Side-chain swaps in a minibinder against RsfS

The target is ribosomal silencing factor RsfS from Planctomycetota.

Target sequence: MIPEKEKKKAENFAVEMARLISDRHFSDVVVLDLCGQNPAVEYLVIATGTSDRQTRSVAEELVKEAKHTGFEAFGKAGCEQGRWILLDFVDVVVHLFESEFREYYDLELLWGDAKQIQWQEN

Starting binder sequence: DRDARRVYWLIQVFLVDFFNSGDLDDDAVEEVVERIREETDLSEEEIEELRAAMYYLIETGDLSELYEAFLEILRSR

Modelled complex:
Amino acid sequence: MIPEKEKKKAENFAVEMARLISDRHFSDVVVLDLCGQNPAVEYLVIATGTSDRQTRSVAEELVKEAKHTGFEAFGKAGCEQGRWILLDFVDVVVHLFESEFREYYDLELLWGDAKQIQWQEN
Amino acid sequence: DRDARRVYWLIQVFLVDFFNSGDLDDDAVEEVVERIREETDLSEEEIEELRAAMYYLIETGDLSELYEAFLEILRSR
Repeated sequence: MIPEKEKKKAENFAVEMARLISDRHFSDVVVLDLCGQNPAVEYLVIATGTSDRQTRSVAEELVKEAKHTGFEAFGKAGCEQGRWILLDFVDVVVHLFESEFREYYDLELLWGDAKQIQWQEN
Repeated sequence: DRDARRVYWLIQVFLVDFFNSGDLDDDAVEEVVERIREETDLSEEEIEELRAAMYYLIETGDLSELYEAFLEILRSR
């Protein structure tokens, strides 16, 4: 497990990403704390967009915002097609799905024991 | 763990490419397997488990075996 300070930084980043994604009208936005179930990743951010164009555009925006906050992308996948885009920021991985693909890959079911983090501000 | 991180990344890229393209072939699986063999210290038994699960995914569309194989590798480390 990573140090608590680093885990909190990753949590704050995941929450920030979820809020930005939600502001761009993505649906079913969730943040999962994998709680050591996956030693490679601390948090997942999962969201459903409305089109491949929207997901590609928001993915580019997320990478730019992540650099501003000190989280540089380790890698990106799926950006050309936009049906499933993966943005890997090491401790936080963002999954953006076009609506048709979200239910086919039920990542929430795969990580069903994972705690959902409240990302909305009160 | 650096090896767990590389396996995770390579598996995620394989999955994303599979579903975005709708059709990966045996060459794609063998390329990922070779990358895993070169970039990690996984045993041949561990690698074969991942390989078999990737072929299962291509044949059936069911990714559960691949994630189970991956999680087993993570838990052993």

All structures and binding changes here are computational predictions, not measurements.

What happens with Trp9Phe, which puts a smaller aromatic ring on the binder's first helix?

Prediction: The swap is neutral in silico, so the starting design stays. Trp9 lies against the target's strand residues Phe74, Gly75, Lys76, Leu86 and Asp88, and phenylalanine loses Lys76 and Leu86. New hydrogen bonds from binder Arg5 to the backbone of target Ala40 and Val90 may compensate.

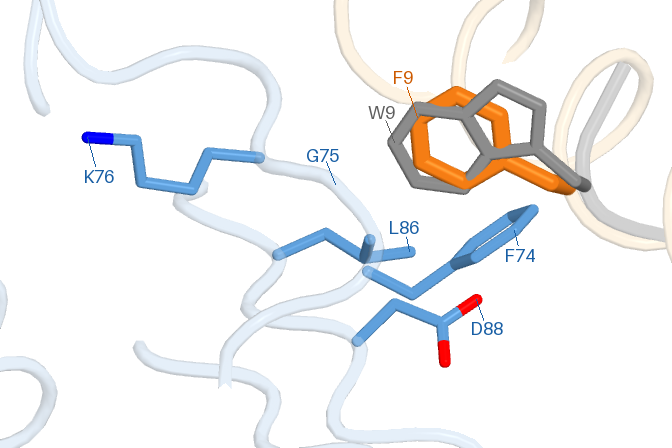
Trp9Phe, with the old side chain gray, the new one orange, and target Phe74, Gly75, Lys76, Leu86 and Asp88 blue. Dashes in these pictures mark polar contacts in a single prediction; the text goes by what most predictions agree on, which may be fewer bonds.

How does Phe19Lys fare, bringing a charge to the same helix?

Prediction: Predicted affinity is about the same, and the swap is set aside. Phe19 meets target Trp84, Tyr104 and Tyr105, while lysine meets Trp84, Phe101 and Tyr104, probably through its hydrocarbon stem. Binder Tyr8 gains contact with target Asn38, and binder Asn20 loses a backbone hydrogen bond to target Arg83.

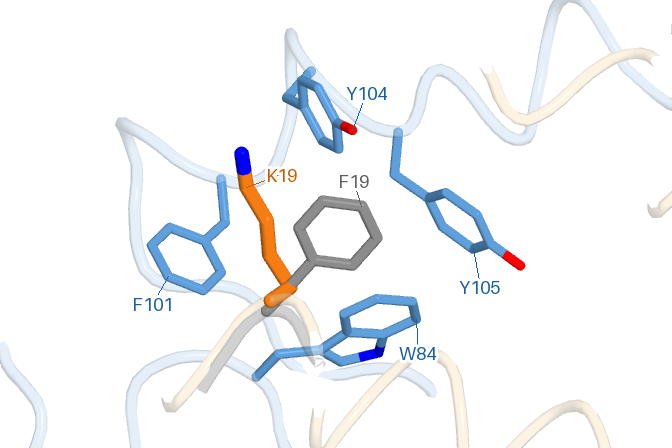
Phe19Lys beside target Trp84, Phe101, Tyr104 and Tyr105.

Does side-chain branching matter in Leu74Ile, on the binder's fourth helix?

Prediction: This candidate ties with the start in silico and is not kept. Both isomers rest on the target's loop residues Asn38 and Pro39, which seem to accept either shape.

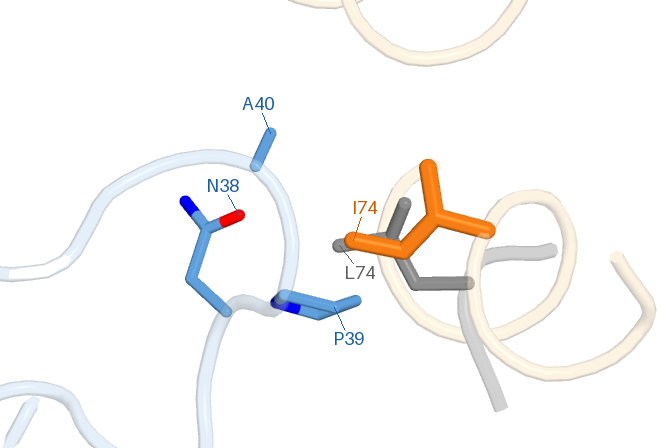
Leu74Ile beside target Asn38, Pro39 and Ala40.

What if Trp9Ile replaces the binder's indole with an aliphatic group?

Prediction: Modelled binding hardly moves, and Trp9 stays. Of tryptophan's target partners, isoleucine retains only Asp88. Elsewhere, binder Leu71 gains target Leu110 and binder Leu74 loses target Asn38. The contacts do not explain why so much lost packing costs so little.

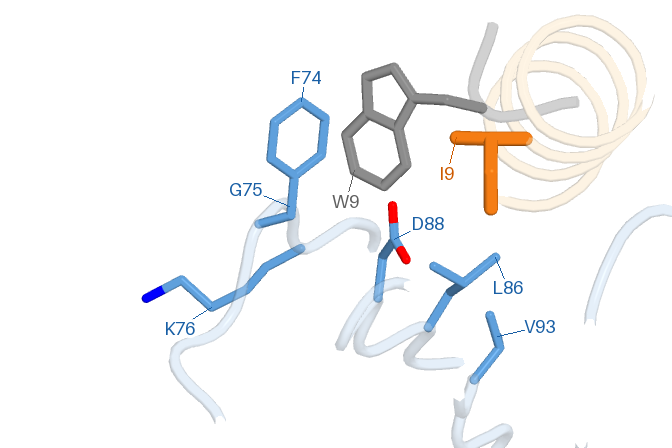
Trp9Ile with target Phe74, Gly75, Lys76, Leu86, Asp88 and Val93.

What comes of Asp26Glu, which lengthens an acidic side chain on the binder's second helix?

Prediction: The swap is predicted to be neutral and is left behind. Neither residue has a lasting contact with the target, and the charge is unchanged.

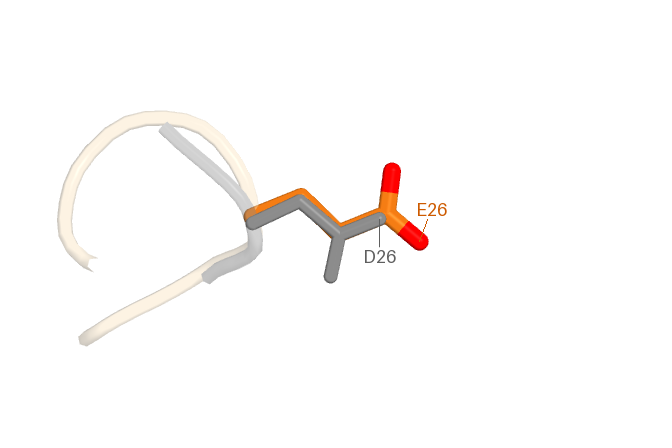
Asp26Glu, with no target residue near enough to draw.

How does removing a positive charge from the first helix with Arg5Gln play out?

Prediction: Computed affinity holds level, and Arg5 remains. Glutamine keeps the contact with target Ala40 but gives up the salt bridge to target Asp88, suggesting that this ion pair contributes little.

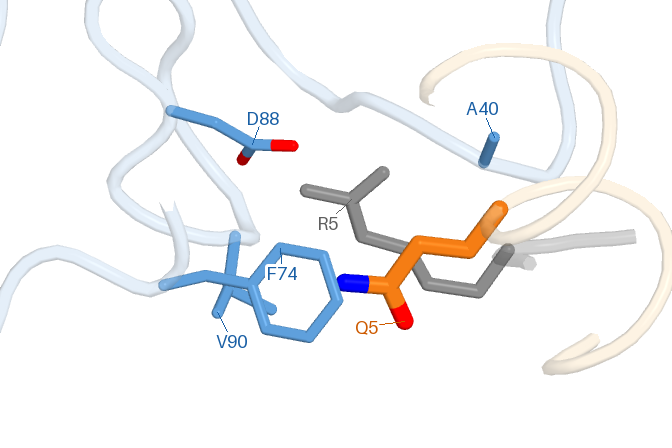
Arg5Gln with target Ala40, Phe74, Asp88 and Val90.

And what about adding a positive charge to the fourth helix with Ser64Arg?

Prediction: The candidate outperforms the start in silico and becomes the best design so far. Serine has no stable target contact, whereas arginine grazes target Leu109. Binder Arg5 also gains a hydrogen bond to the backbone of target Ala40. These small changes do not clearly account for the gain.

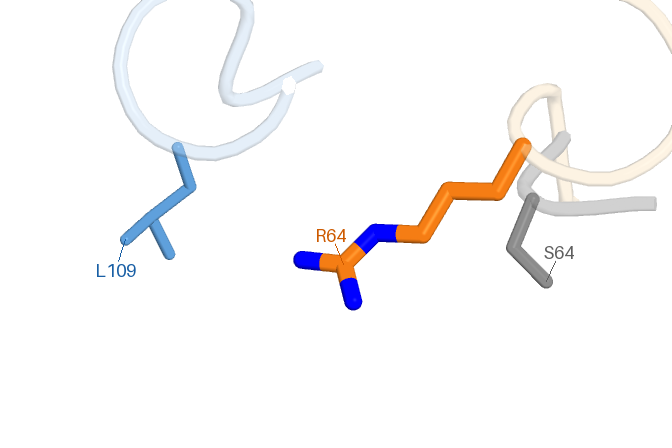
Ser64Arg beside target Leu109.

What does Arg5Pro do near the beginning of the binder's first helix?

Prediction: It is neutral in the model and is not adopted. The salt bridge to target Asp88 and the hydrogen bond to target Ala40 disappear, leaving proline only brushing Ala40 and Phe74. Arginine again looks dispensable, and helices often tolerate proline near their first turn.

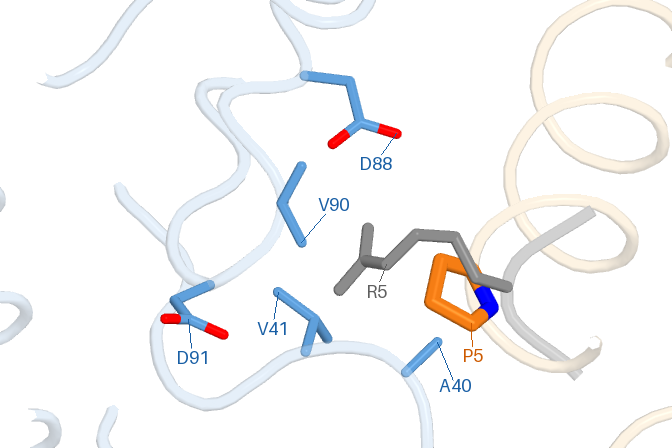
Arg5Pro with target Ala40, Val41, Asp88, Val90 and Asp91.

Does trading a ring for a branched chain with Phe18Leu, also on the first helix, make a difference?

Prediction: The two are comparable predicted binders, so Phe18 stays. Either side chain only skims target Tyr105, which suggests a peripheral position.

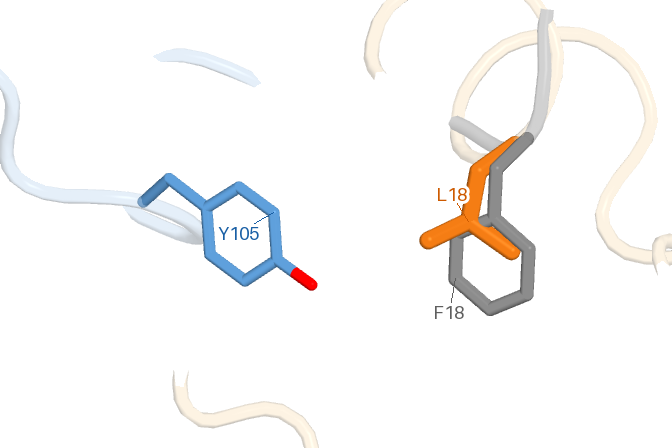
Phe18Leu beside target Tyr105.

What follows when Arg64Lys exchanges one basic binder residue for another?

Prediction: Predicted affinity is essentially unchanged, and Arg64 is retained. Lysine lacks arginine's light touch on target Leu109, and binder Phe19 loses target Tyr104. The earlier gain over serine may therefore reflect something both basic residues share, such as charge or helix preference.

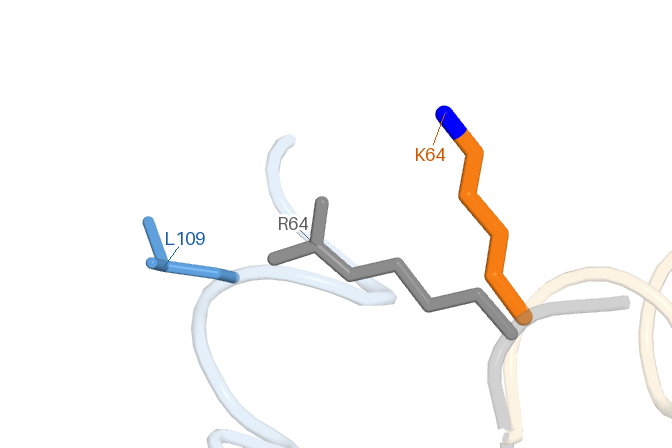
Arg64Lys beside target Leu109.

How does the target respond to Gln12Met, a nonpolar replacement midway along the binder's first helix?

Prediction: Predicted affinity is higher, and Met12 joins Arg64 in the best design so far. Both glutamine and methionine sit against target Leu86, but a thioether plausibly suits that greasy surface better than an amide does. Binder Tyr8 and Arg64 now pack against target Val93 and Leu109, respectively, and binder Arg75 hydrogen-bonds to the backbone of target Gln37. Binder Leu71 loses target Trp111.

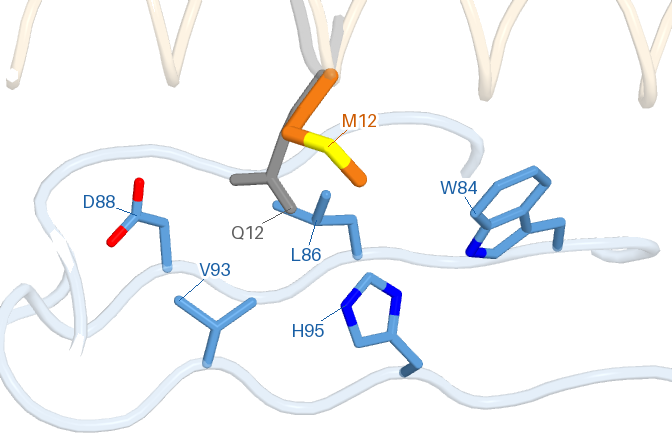
Gln12Met with target Trp84, Leu86, Asp88, Val93 and His95.

What does Trp9Phe do in a binder carrying Met12 and Arg64?

Prediction: Here it underperforms in silico and is dropped. Phenylalanine again fails to reach target Lys76 and Leu86, and binder Arg64 comes away from target Leu109. This time binder Arg5 gains no hydrogen bonds, which might be why a previously neutral swap now has a cost.

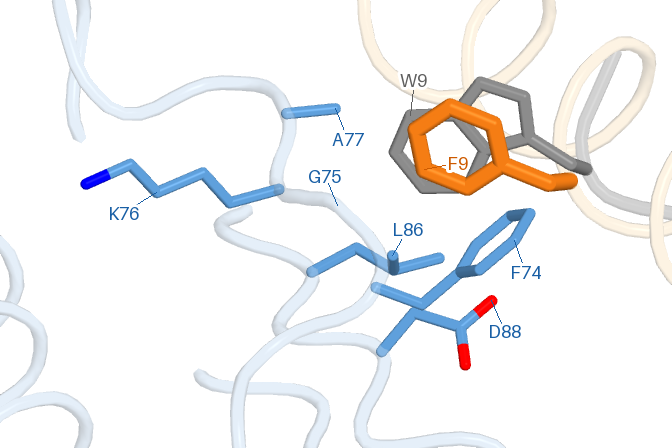
Trp9Phe with target Phe74, Gly75, Lys76, Ala77, Leu86 and Asp88.

What is the effect of Val16Tyr, which places a phenol ring on the first helix?

Prediction: This candidate is a far poorer predicted binder, so Val16 stays. Valine nestles against target Ala77, Trp84 and Leu86. With tyrosine, the binder cannot be placed reliably, so its new contacts are unknown. A reasonable guess is that the ring is too large for the space.

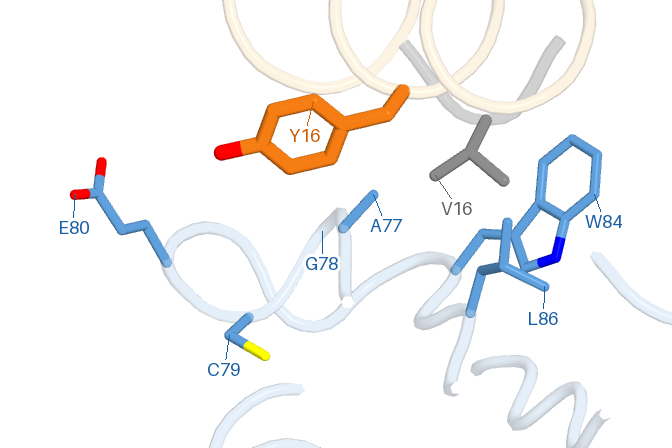
Val16Tyr with target Ala77, Gly78, Cys79, Glu80, Trp84 and Leu86.

What if Leu63Val shortens a side chain on the binder's fourth helix?

Prediction: The candidate matches the best design so far in silico and is not carried forward. In this background Leu63 only grazes target Leu110, and valine makes no persistent contact. Binder Arg64 also loses its packing against target Leu109, apparently at little cost.

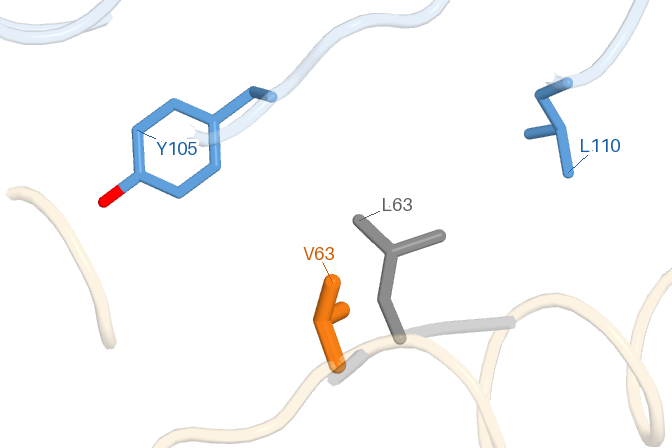
Leu63Val beside target Tyr105 and Leu110.

How does Trp9Glu fare, setting an acid opposite the target's strands?

Prediction: The swap is predicted to be deleterious and is discarded. Of tryptophan's broad packing, glutamate keeps only target Phe74, and it brings a negative charge close to target Asp88. Binder Arg75 also loses its hydrogen bond to target Gln37. Repulsion probably contributes, since isoleucine sheds packing without penalty, although that comparison comes from a different background.

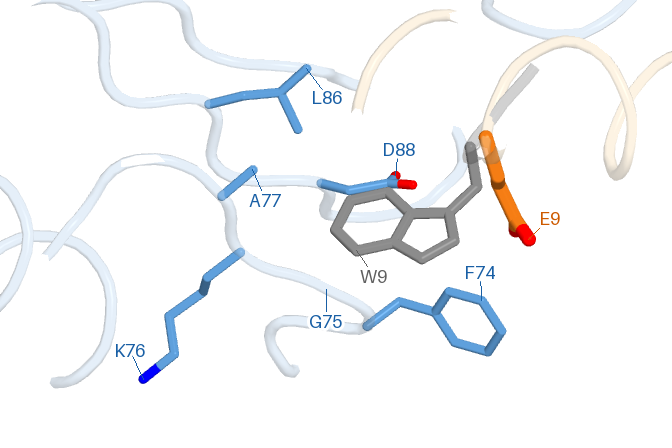
Trp9Glu with target Phe74, Gly75, Lys76, Ala77, Leu86 and Asp88.

What happens when Phe19Ala trims a first-helix side chain to a methyl group?

Prediction: Predicted affinity is far higher, making this the best design so far. Phenylalanine touches target Trp84 and Tyr105, and alanine keeps both while adding Phe101. Along the helix, binder Ala4 gains target Pro39, binder Val13 gains target Ala77, and binder Tyr8 hydrogen-bonds to target His95. In exchange, binder Asn20 loses a backbone hydrogen bond to target Arg83, and binder Arg64 and Leu74 lose target Leu109 and Pro39, respectively. Removing bulk may let the helix settle more closely against the target, which would also fit the neutral result with the long lysine.

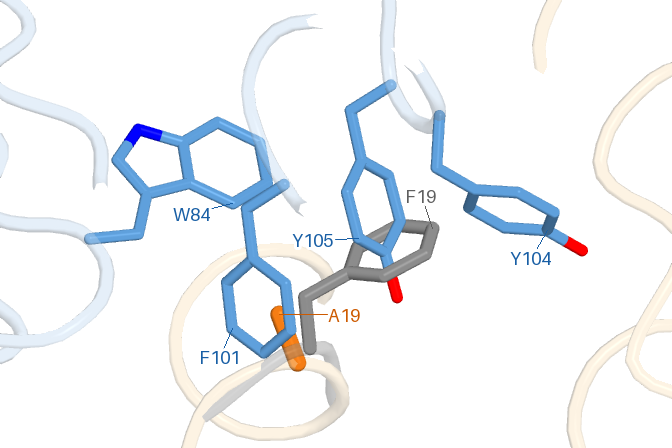
Phe19Ala among target Trp84, Phe101, Tyr104 and Tyr105.

Does Arg6Ile, a hydrophobic replacement early in the first helix, change anything?

Prediction: Expected affinity is about equal, and Arg6 stays. Arginine makes only glancing contact with target Phe74 and isoleucine has no regular partner, so little seems to be at stake here.

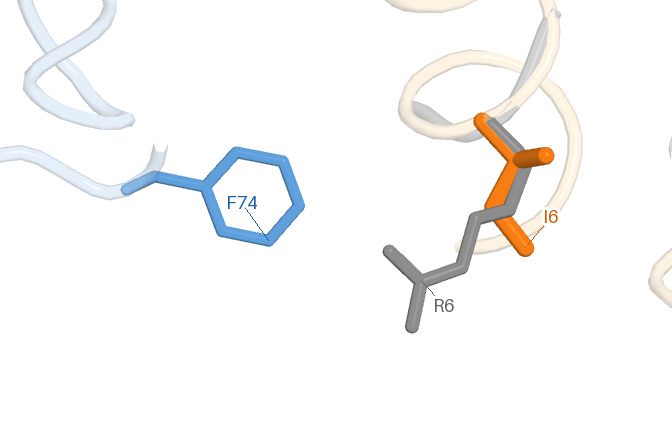
Arg6Ile beside target Phe74.

The best design overall carries Gln12Met/Phe19Ala/Ser64Arg. It is a far better predicted binder than the start, and its interface is modelled with confidence.

Final binder sequence: DRDARRVYWLIMVFLVDFANSGDLDDDAVEEVVERIREETDLSEEEIEELRAAMYYLIETGDLRELYEAFLEILRSR

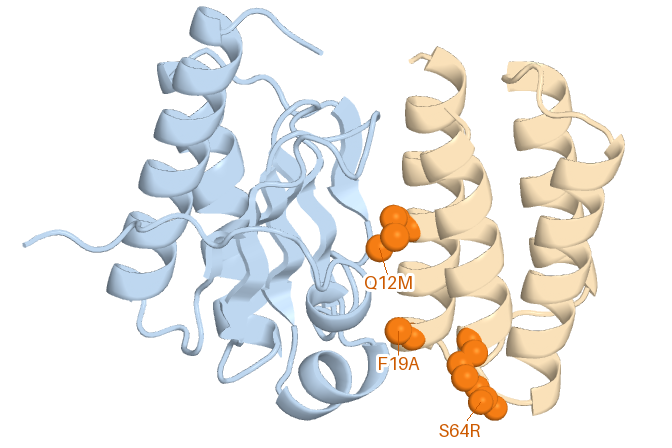
The final complex, with the target pale blue, the binder pale orange, and the side chains of Gln12Met/Phe19Ala/Ser64Arg as orange spheres.

Against RsfS, the predictions favor a first helix with nonpolar side chains of modest size around target Trp84. Binder position 12 suits a flexible hydrophobe such as methionine, which ends up against target Trp84 and Leu107. Position 16 suits a compact valine, and position 19 does best as alanine among the target's aromatic rings. Tryptophan is the safest choice at position 9, where it spreads across the target's strands.

Other contacts in the final model are untested by swaps. Binder Tyr8 hydrogen-bonds to target His95, and binder Asn20 to the backbone of target Arg83 and Trp84. On the fourth helix, binder Tyr67, Phe70 and Leu71 together cover target Tyr105, Leu110 and Trp111.

The predictions also favor a long basic residue at binder position 64, and are indifferent to the swaps tried at 5, 6, 18, 26, 63 and 74. They argue against a bulky ring at 16, a large side chain at 19, and an acid at 9 facing target Asp88. Once Met12 and Arg64 are present, they disfavor phenylalanine at 9 as well.